# Minibinder variants against a Bacillales ornithine lipid N-methyltransferase

The binder covered a largely hydrophobic surface of ornithine lipid N-methyltransferase from Bacillales, where the target's N-terminal helical region meets strands and loops near its C-terminus. The starting design had 84 residues and three helices. All structures were computed, and every outcome reflects a prediction about the interface rather than a measured affinity.

Target sequence: MDLNTTIQEKFLFLYKFLSSPKQIGSVTPSSSYLCKKMVQSVPWDHVQNVAELGCGTGALTRYIQQARKPGTKVLLFEKEAHLQTQIAARYPEFPCYGEASQLDAVLQKEGIESLDCILSGLPFFNFPQELRDVLMNQIHQNLKKDGLFIAFQYSKQMKKQLSDRFDIQEIHFVPMNIPPAFVYVCRKR

Starting binder sequence: GPVADAKAKLKEFAAIYEVNLKKVDEKSAEAGVKGESPEVTKGVVSPEDNEKLAELWNDIVTAYYGDSDDQQADFNAFLEELQQ

This is the structural model for those sequences.
């Protein structure tokens, strides 16, 4: 592996991203560092029920599968039908549902009273405020006391809305992710 | 104006980013891993540099994309294309 070529590629992408954001393709926000950081924030020895919101192609899901203890129940949420089909085929042991806004109904169906941890890759910036509020309410009400909500965002714009509902334990900035990202580790009071 | 200020911040971000990216890539290569790993590169980006990069990044994103729903939708649509 040519180290100088890798540095040049990451730098060129960052420059293109900031200079012409609608034209950039080829870099994924699901870098191994970001995913590992999110998963390592979970106290896996103490969690039985976990959900991933916005699992996409399963980049974070892979690390959840690797880190969970036997018997840990994992629920996946992905709105896009073709991605649901792909993720369900790849992770048949993890039930996959579509609407994260209906998290309470899914937990009732699964016989789960509350989640110990929720990990999210949802693009909250794309959502109107009403949907953001519904999702935050669903996330908050379905976490146990002291349960963790772990999410990545590309800016600090959601910090206030998160602090209104949660005790923000940590905000980790991952500058080498492309694009750079913030990992929020939030605790339900 | 705000865009000109953001371009100055981008230049500063890029300078700090490049130095630290080289350190991270060198540390990862020493450990025989591709890409960044928290257990391998912990502390390579100093807390001071990490905080400065975070501040600059947030300012740059806000300056180019703002905080309105339309502007944030454009930013997120761009990020979704990157995942393809």
């Amino acid at each position: 592996m040519d180290l100088n070529t890798t540095i040049q590629e990451k730098f060129l992408f960052l420059y293109k991203f900031l200079s012409s954001p609608k034209q950039i393709g080829s870099v994924t926000p699901s870098s191994s560092y970001l995913c590992k950081k999110m998963v390592q924030s979970v106290p896996w020895d103490h969690v039985q029920n976990v959900a991933e919101l916005g699992c996409g192609t399963g980049a974070l899901t892979r690390y959840i599968q690797q880190a969970r203890k036997p018997g840990t129940k994992v629920l996946l949420f992905e709105k896009e039908a073709h991605l649901q089909t792909q993720i369900a085929a790849r992770y048949p042991e993890f039930p996959c549902y579509g609407e994260a806004s209906q998290l309470d109904a899914v937990l009732q169906k699964e016989g789960i009273e509350s989640l110990d941890c929720i990990l999210s890759g949802l693009p909250f910036f794309n959502f109107p405020q009403e949907l953001r509020d519904v999702l935050m309410n669903q996330i908050h009400q379905n976490l146990k006391k002291d349960g963790l909500f772990i999410a990545f965002q590309y800016s600090k714009q959601m910090k206030k809305q998160l602090s209104d509902r949660f005790d923000i334990q940590e905000i980790h900035f991952v500058p080498m992710n492309i694009p750079p990202a913030f990992v929020y580790v939030c605790r339900k009071r | 104006g705000p865009v000109a200020d953001a371009k100055a911040k981008l230049k500063e971000f890029a300078a700090i980013y490049e130095v630290n990216l080289k350190k991270v890539d060198e540390k990862s290569a020493e450990a025989g891993v591709k890409g960044e790993s928290p257990e391998v590169t912990k502390g390579v980006v100093s807390p001071e540099d990490n905080e400065k990069l975070a501040e600059l990044w947030n300012d740059i994103v806000t300056a180019y994309y703002g905080d309105s729903d339309d502007q944030q939708a454009d930013f997120n649509a761009f990020l979704e294309e990157l995942q393809q």

Each variant carried substitutions in the binder and was compared with the current lead from which it was made, initially the starting design.

## 1. Y65I and Q83Y

Y65I with Q83Y left the modelled likelihood of binding about the same. The binder shifted, and its position 65 exchanged target P21 for F125 and Q157. Binder position 83 remained peripheral, grazing target F152 and Y154 instead of P29.

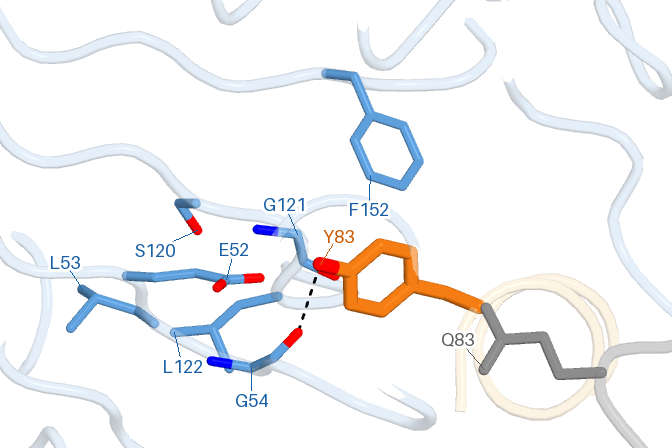
Q83Y near target G121, L122 and F152, with the old binder laid onto the new pose (old side chain gray, new orange, target residues blue). Each close-up shows one of several predicted models, with close polar atoms joined by dashes; the discussion ignores those that don't recur across predictions.

## 2. E39Q

E39Q made binding less likely, by the model. The loop glutamate had hydrogen-bonded to target Q40, whereas the neutral glutamine found no steady partner. Binder L21 also lost target M176, and binder P38 lost target Y33.

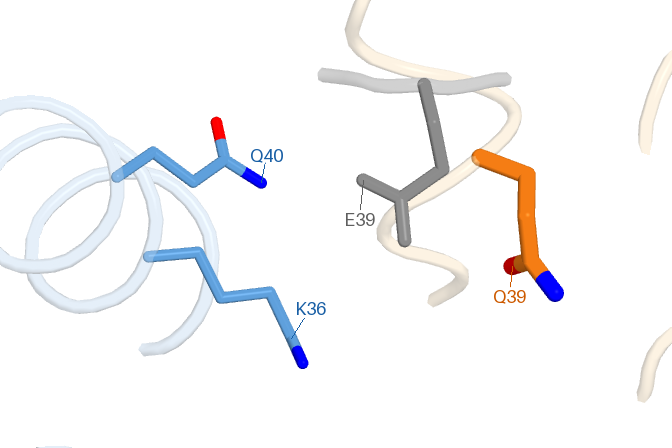
E39Q beside target K36 and Q40.

## 3. S37P

The S37P variant was predicted to be less likely to bind. This loop position brushed target K36 instead of Y33, while binder L21 and P38 lost target M176 and K36, respectively. Proline's restricted backbone may have displaced the loop.

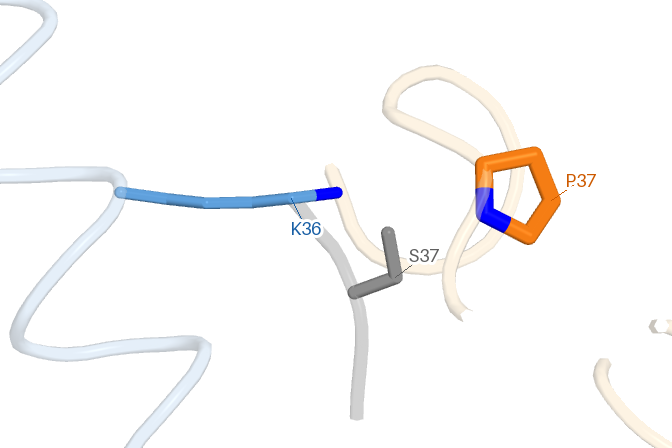
S37P near target K36, with the old binder laid onto the new pose.

## 4. K22M and F78S

Together, K22M and F78S lowered the predicted chance of binding. Binder K22 had rested against target I7, but methionine only grazed target Q23. The small, polar serine lost binder F78's contacts with target F17 and I24. New helix 3 contacts with target S155 and Q157 apparently did not compensate, though neither substitution was tested alone.

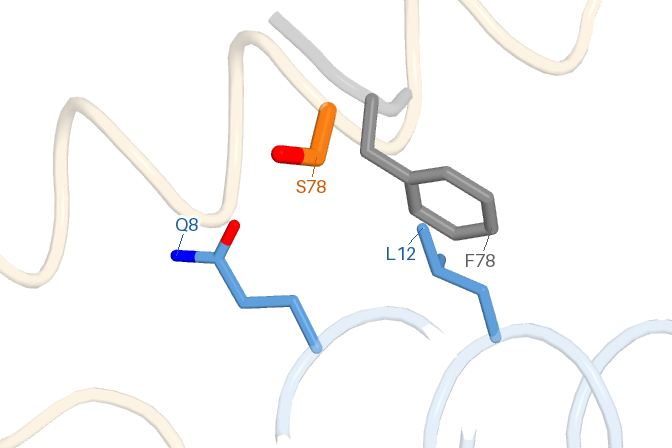
F78S near target Q8 and L12, with the old binder laid onto the new pose.

## 5. D25E and E36N

With D25E and E36N, the model found binding about as likely as before. Binder position 25 lost target L3, and position 36 kept target Y33 but lost M176. A new salt bridge between binder E39 and target K36 may have offset the reduced packing.

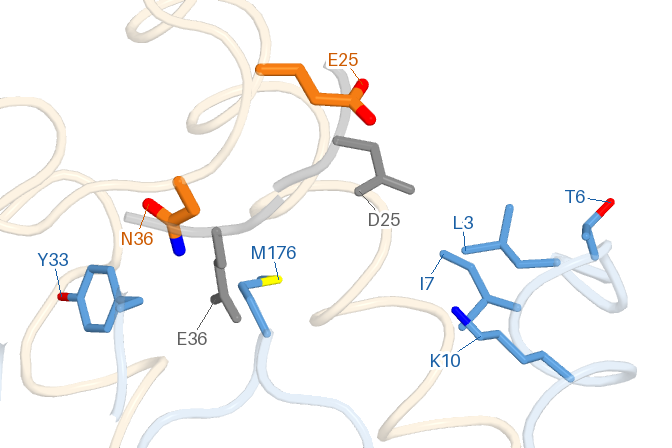
D25E and E36N with target L3, Y33 and M176.

## 6. A54K

A54K made little difference to the predicted likelihood of binding. Like alanine, this helix 2 lysine lay against target F173 and F182, plausibly through its hydrocarbon stem. The pose shifted, with both gains and losses elsewhere.

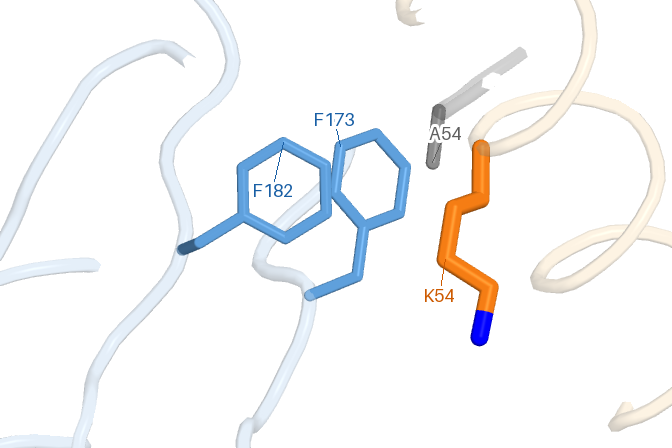
A54K beside target F173 and F182.

## 7. W57S

W57S left the design far less likely to bind, by the model. From helix 2, the tryptophan had nestled among target L14, F17, L18, F173, P179, P180 and F182 and hydrogen-bonded to the target Y154 backbone. The variant could not be placed reliably, probably because serine cannot fill that hydrophobic pocket.

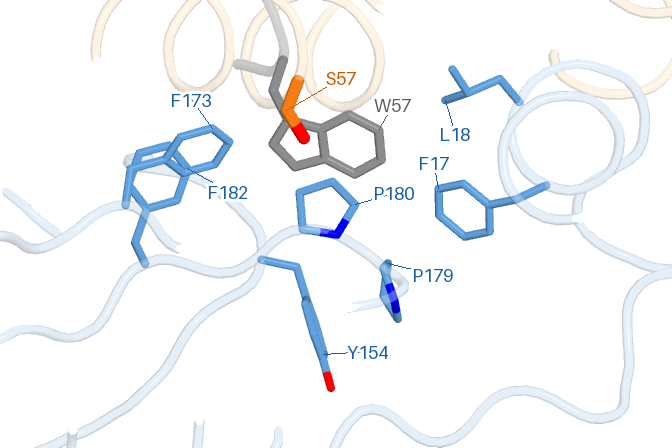
W57S laid onto the earlier design's pose, among target F17, Y154, F173 and P180.

## 8. E39N and D67S

The model judged the combination of E39N and D67S less likely to bind. Binder N39 hydrogen-bonded to target K36 rather than Q40, and position 67 had no steady contact before or after. In the shifted pose, binder W57 gained a hydrogen bond but lost target L18 and F182.

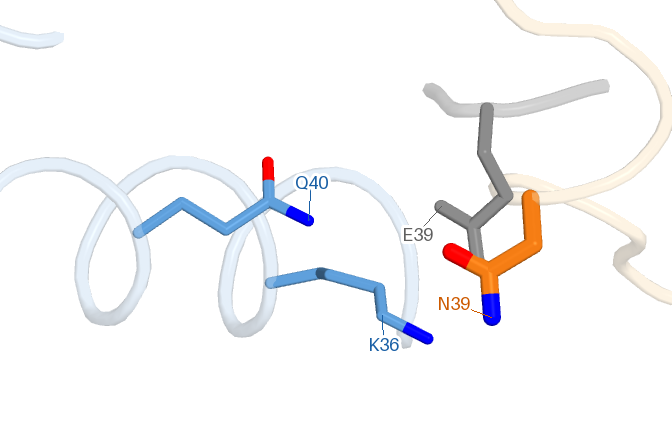
E39N beside target K36 and Q40.

## 9. D67F

D67F raised the predicted likelihood of binding, and this variant became the current lead. Neither side chain at this loop position steadily touched the target, so direct contacts did not explain the gain. The binder shifted, adding contacts with target T6 and S32 and a hydrogen bond from its S37 backbone to target Y33, while losing some packing elsewhere.

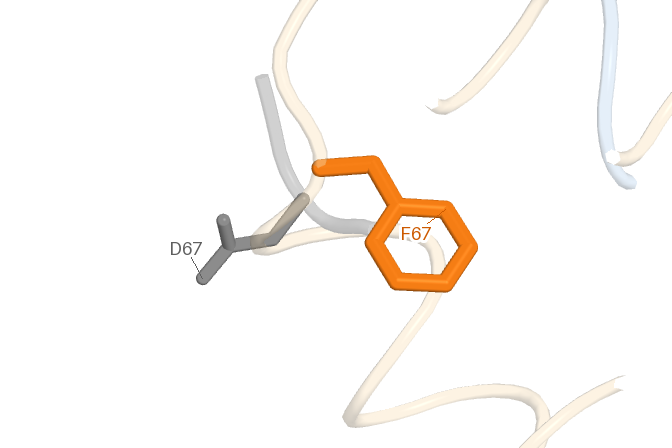
D67F, with the old binder laid onto the new pose and no target residue close enough to draw.

## 10. W57D and F75M

Pairing W57D with F75M made binding far less likely in the model, which gave no dependable placement. Binder W57 had filled its pocket and bonded to the target Y154 and P180 backbones, while binder F75 had touched target L18. Given W57S, a short, charged aspartate in that pocket was the probable cause, although F75M was not isolated.

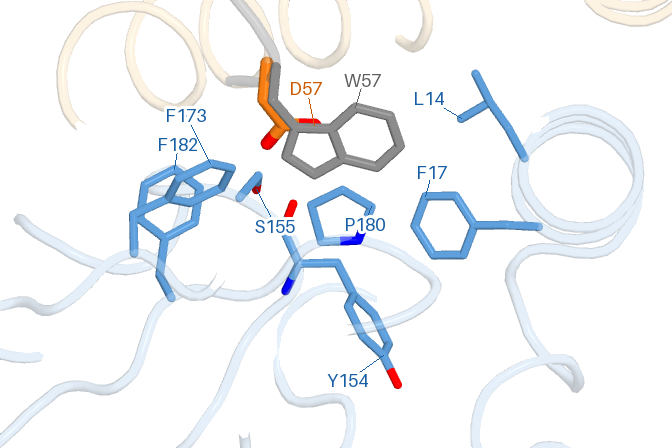
W57D laid onto the earlier design's pose, among target L14, F17, Y154 and F173.

## 11. V61N

After V61N, the predicted chance of binding fell sharply. The helix 2 valine had sat against target F17 and S155, whereas asparagine only skimmed these and nearby residues. A polar amide probably suited the surface around the phenylalanine ring poorly.

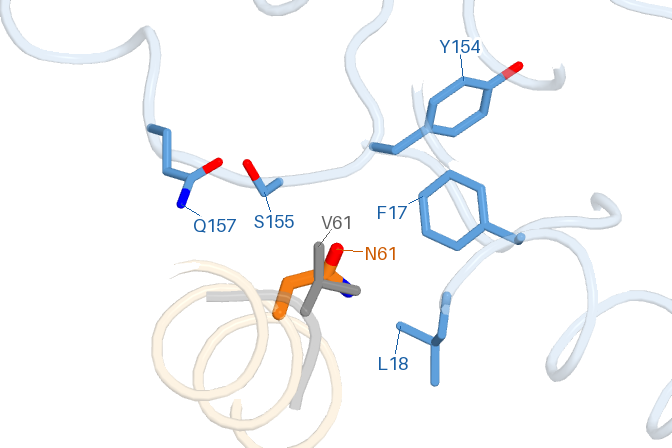
V61N with target F17, L18, Y154, S155 and Q157.

## 12. E18I and S28L

The variant carrying E18I and S28L was more likely to bind, by the model, and became the current lead. Binder position 18 kept its contact with target I7, and position 28, previously free, brushed target Y33. Binder Y17 gained a hydrogen bond to the target P175 backbone. A more hydrophobic helix 1 may have helped, but neither substitution could be credited alone.

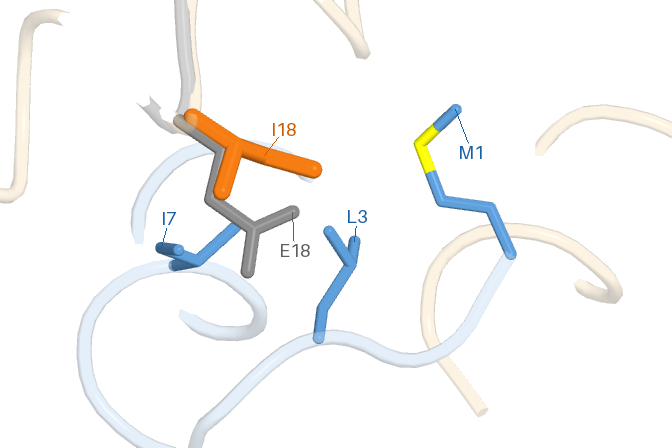
E18I near target M1, L3 and I7.

## 13. L53Y and Q84K

L53Y with Q84K greatly reduced the modelled likelihood of binding. Tyrosine kept leucine's contact with target F173 and added P175, but binder N50 lost both its packing and its hydrogen bond to target F173. Binder position 84 had no steady contact in either form, so crowding by the tyrosine seemed the likelier explanation.

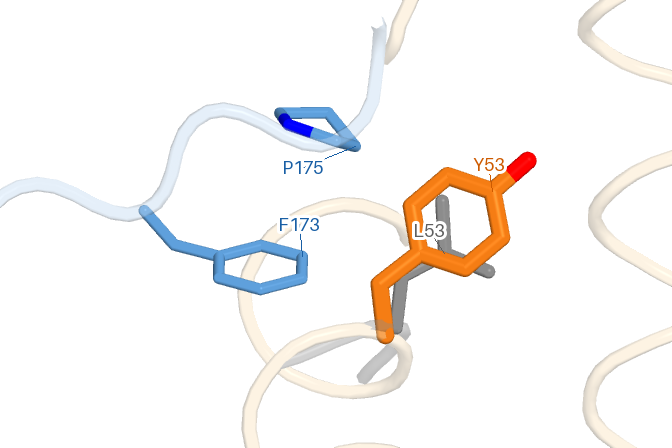
L53Y beside target F173 and P175.

## 14. L53R

The L53R variant was far less likely to bind, by the model, and its position on the target was uncertain. Leucine had rested against target F173. Together with the preceding variant, this suggested a site with little tolerance for larger, more polar side chains.

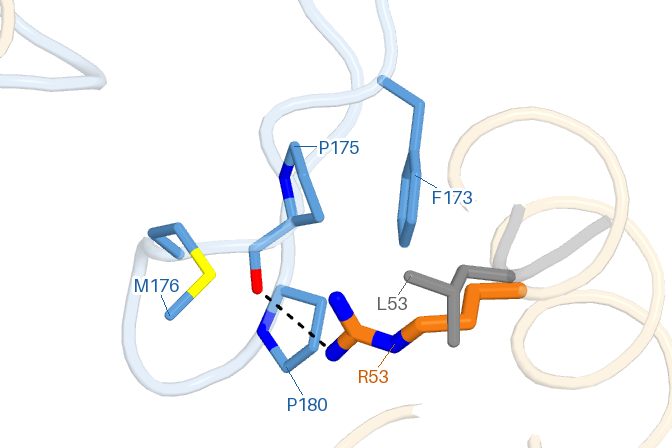
L53R laid onto the earlier design's pose, near target F173, P175, M176 and P180.

## 15. E80F

E80F lowered the computed chance of binding. The helix 3 phenylalanine pressed against target Y15, which glutamate had only grazed. Elsewhere, binder Y17 gained target K10 but lost its hydrogen bond to the target P175 backbone, which may have outweighed the added packing.

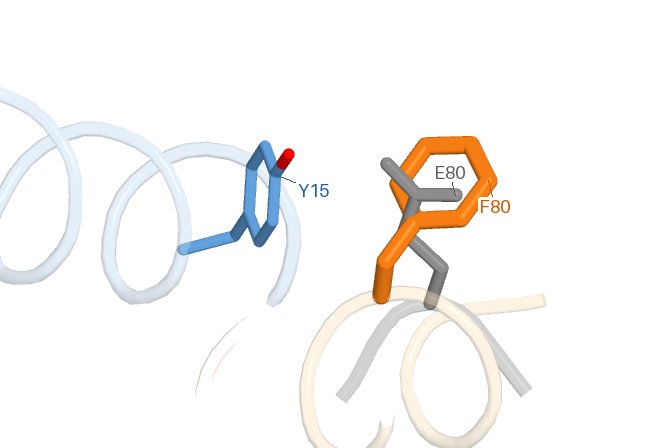
E80F beside target Y15.

## 16. Y64V

With Y64V, the model rated binding more likely, and the variant became the current lead. Valine kept tyrosine's contact with target L18 and added P21. Binder L10 gained target Y15 and L18, and binder Y17 gained target F11, although binder N50 lost its hydrogen bond. The smaller side chain may have let the helices settle more closely.

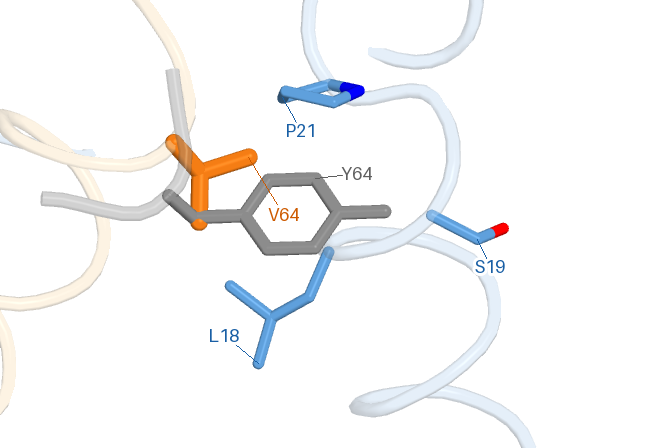
Y64V with target L18, S19 and P21.

## 17. E36P

E36P left the design about as likely to bind in the model and was not retained. Proline kept target Y33 and added D2, but lost glutamate's contact with target S31 and its hydrogen bonds to S32. Those bonds therefore appeared dispensable.

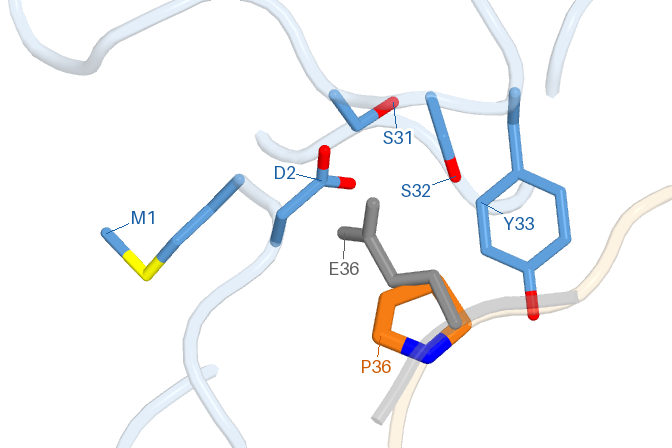
E36P near target D2, S31, S32 and Y33.

## 18. Y65D

The predicted likelihood of binding was essentially unchanged by Y65D, which was not carried forward. Tyrosine had touched target P21, K22, F125 and Q157 and hydrogen-bonded to K22 and N126, whereas aspartate kept only F125. The contacts did not explain this tolerance.

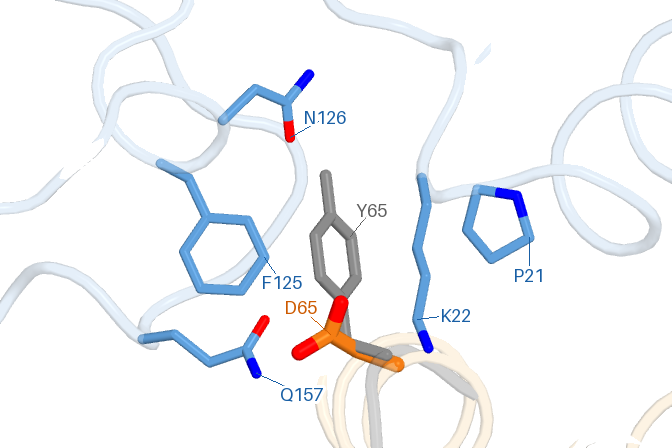
Y65D with target P21, K22, F125, N126 and Q157.

## The final design and what the predictions favor

The best design, variant 16, combined E18I, S28L, Y64V and D67F. By the model, it was far more likely to bind than the start, and its interface was predicted with confidence.

Final binder sequence: GPVADAKAKLKEFAAIYIVNLKKVDEKLAEAGVKGESPEVTKGVVSPEDNEKLAELWNDIVTAVYGFSDDQQADFNAFLEELQQ

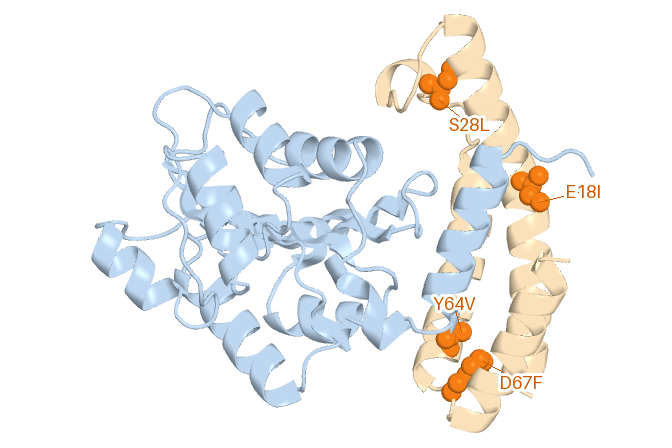
The final complex, with the target pale blue, the binder pale orange and side chains that differ from the start as orange spheres.

The predictions favor an interface carried by binder helix 2: tryptophan at 57 in the hydrophobic pocket, leucine at 53 against target F173, and compact nonpolar side chains such as valine at 61 and 64 against target F17, L18 and P21. Binder Y17 and L21 extend this coverage over target F11 and M176. Hydrophobic residues at binder 18 and 28 are favored as a pair, as are glutamate at 39 and, apparently indirectly, phenylalanine at 67. Binder positions 36, 54 and 65 appear more permissive.

The predictions argue against small polar residues at binder 57, asparagine at 61, arginine and probably tyrosine at 53, proline at 37, neutral amides at 39 and phenylalanine at 80. They favor preserving the fit of the hydrophobic core over simply adding contacts at its edge.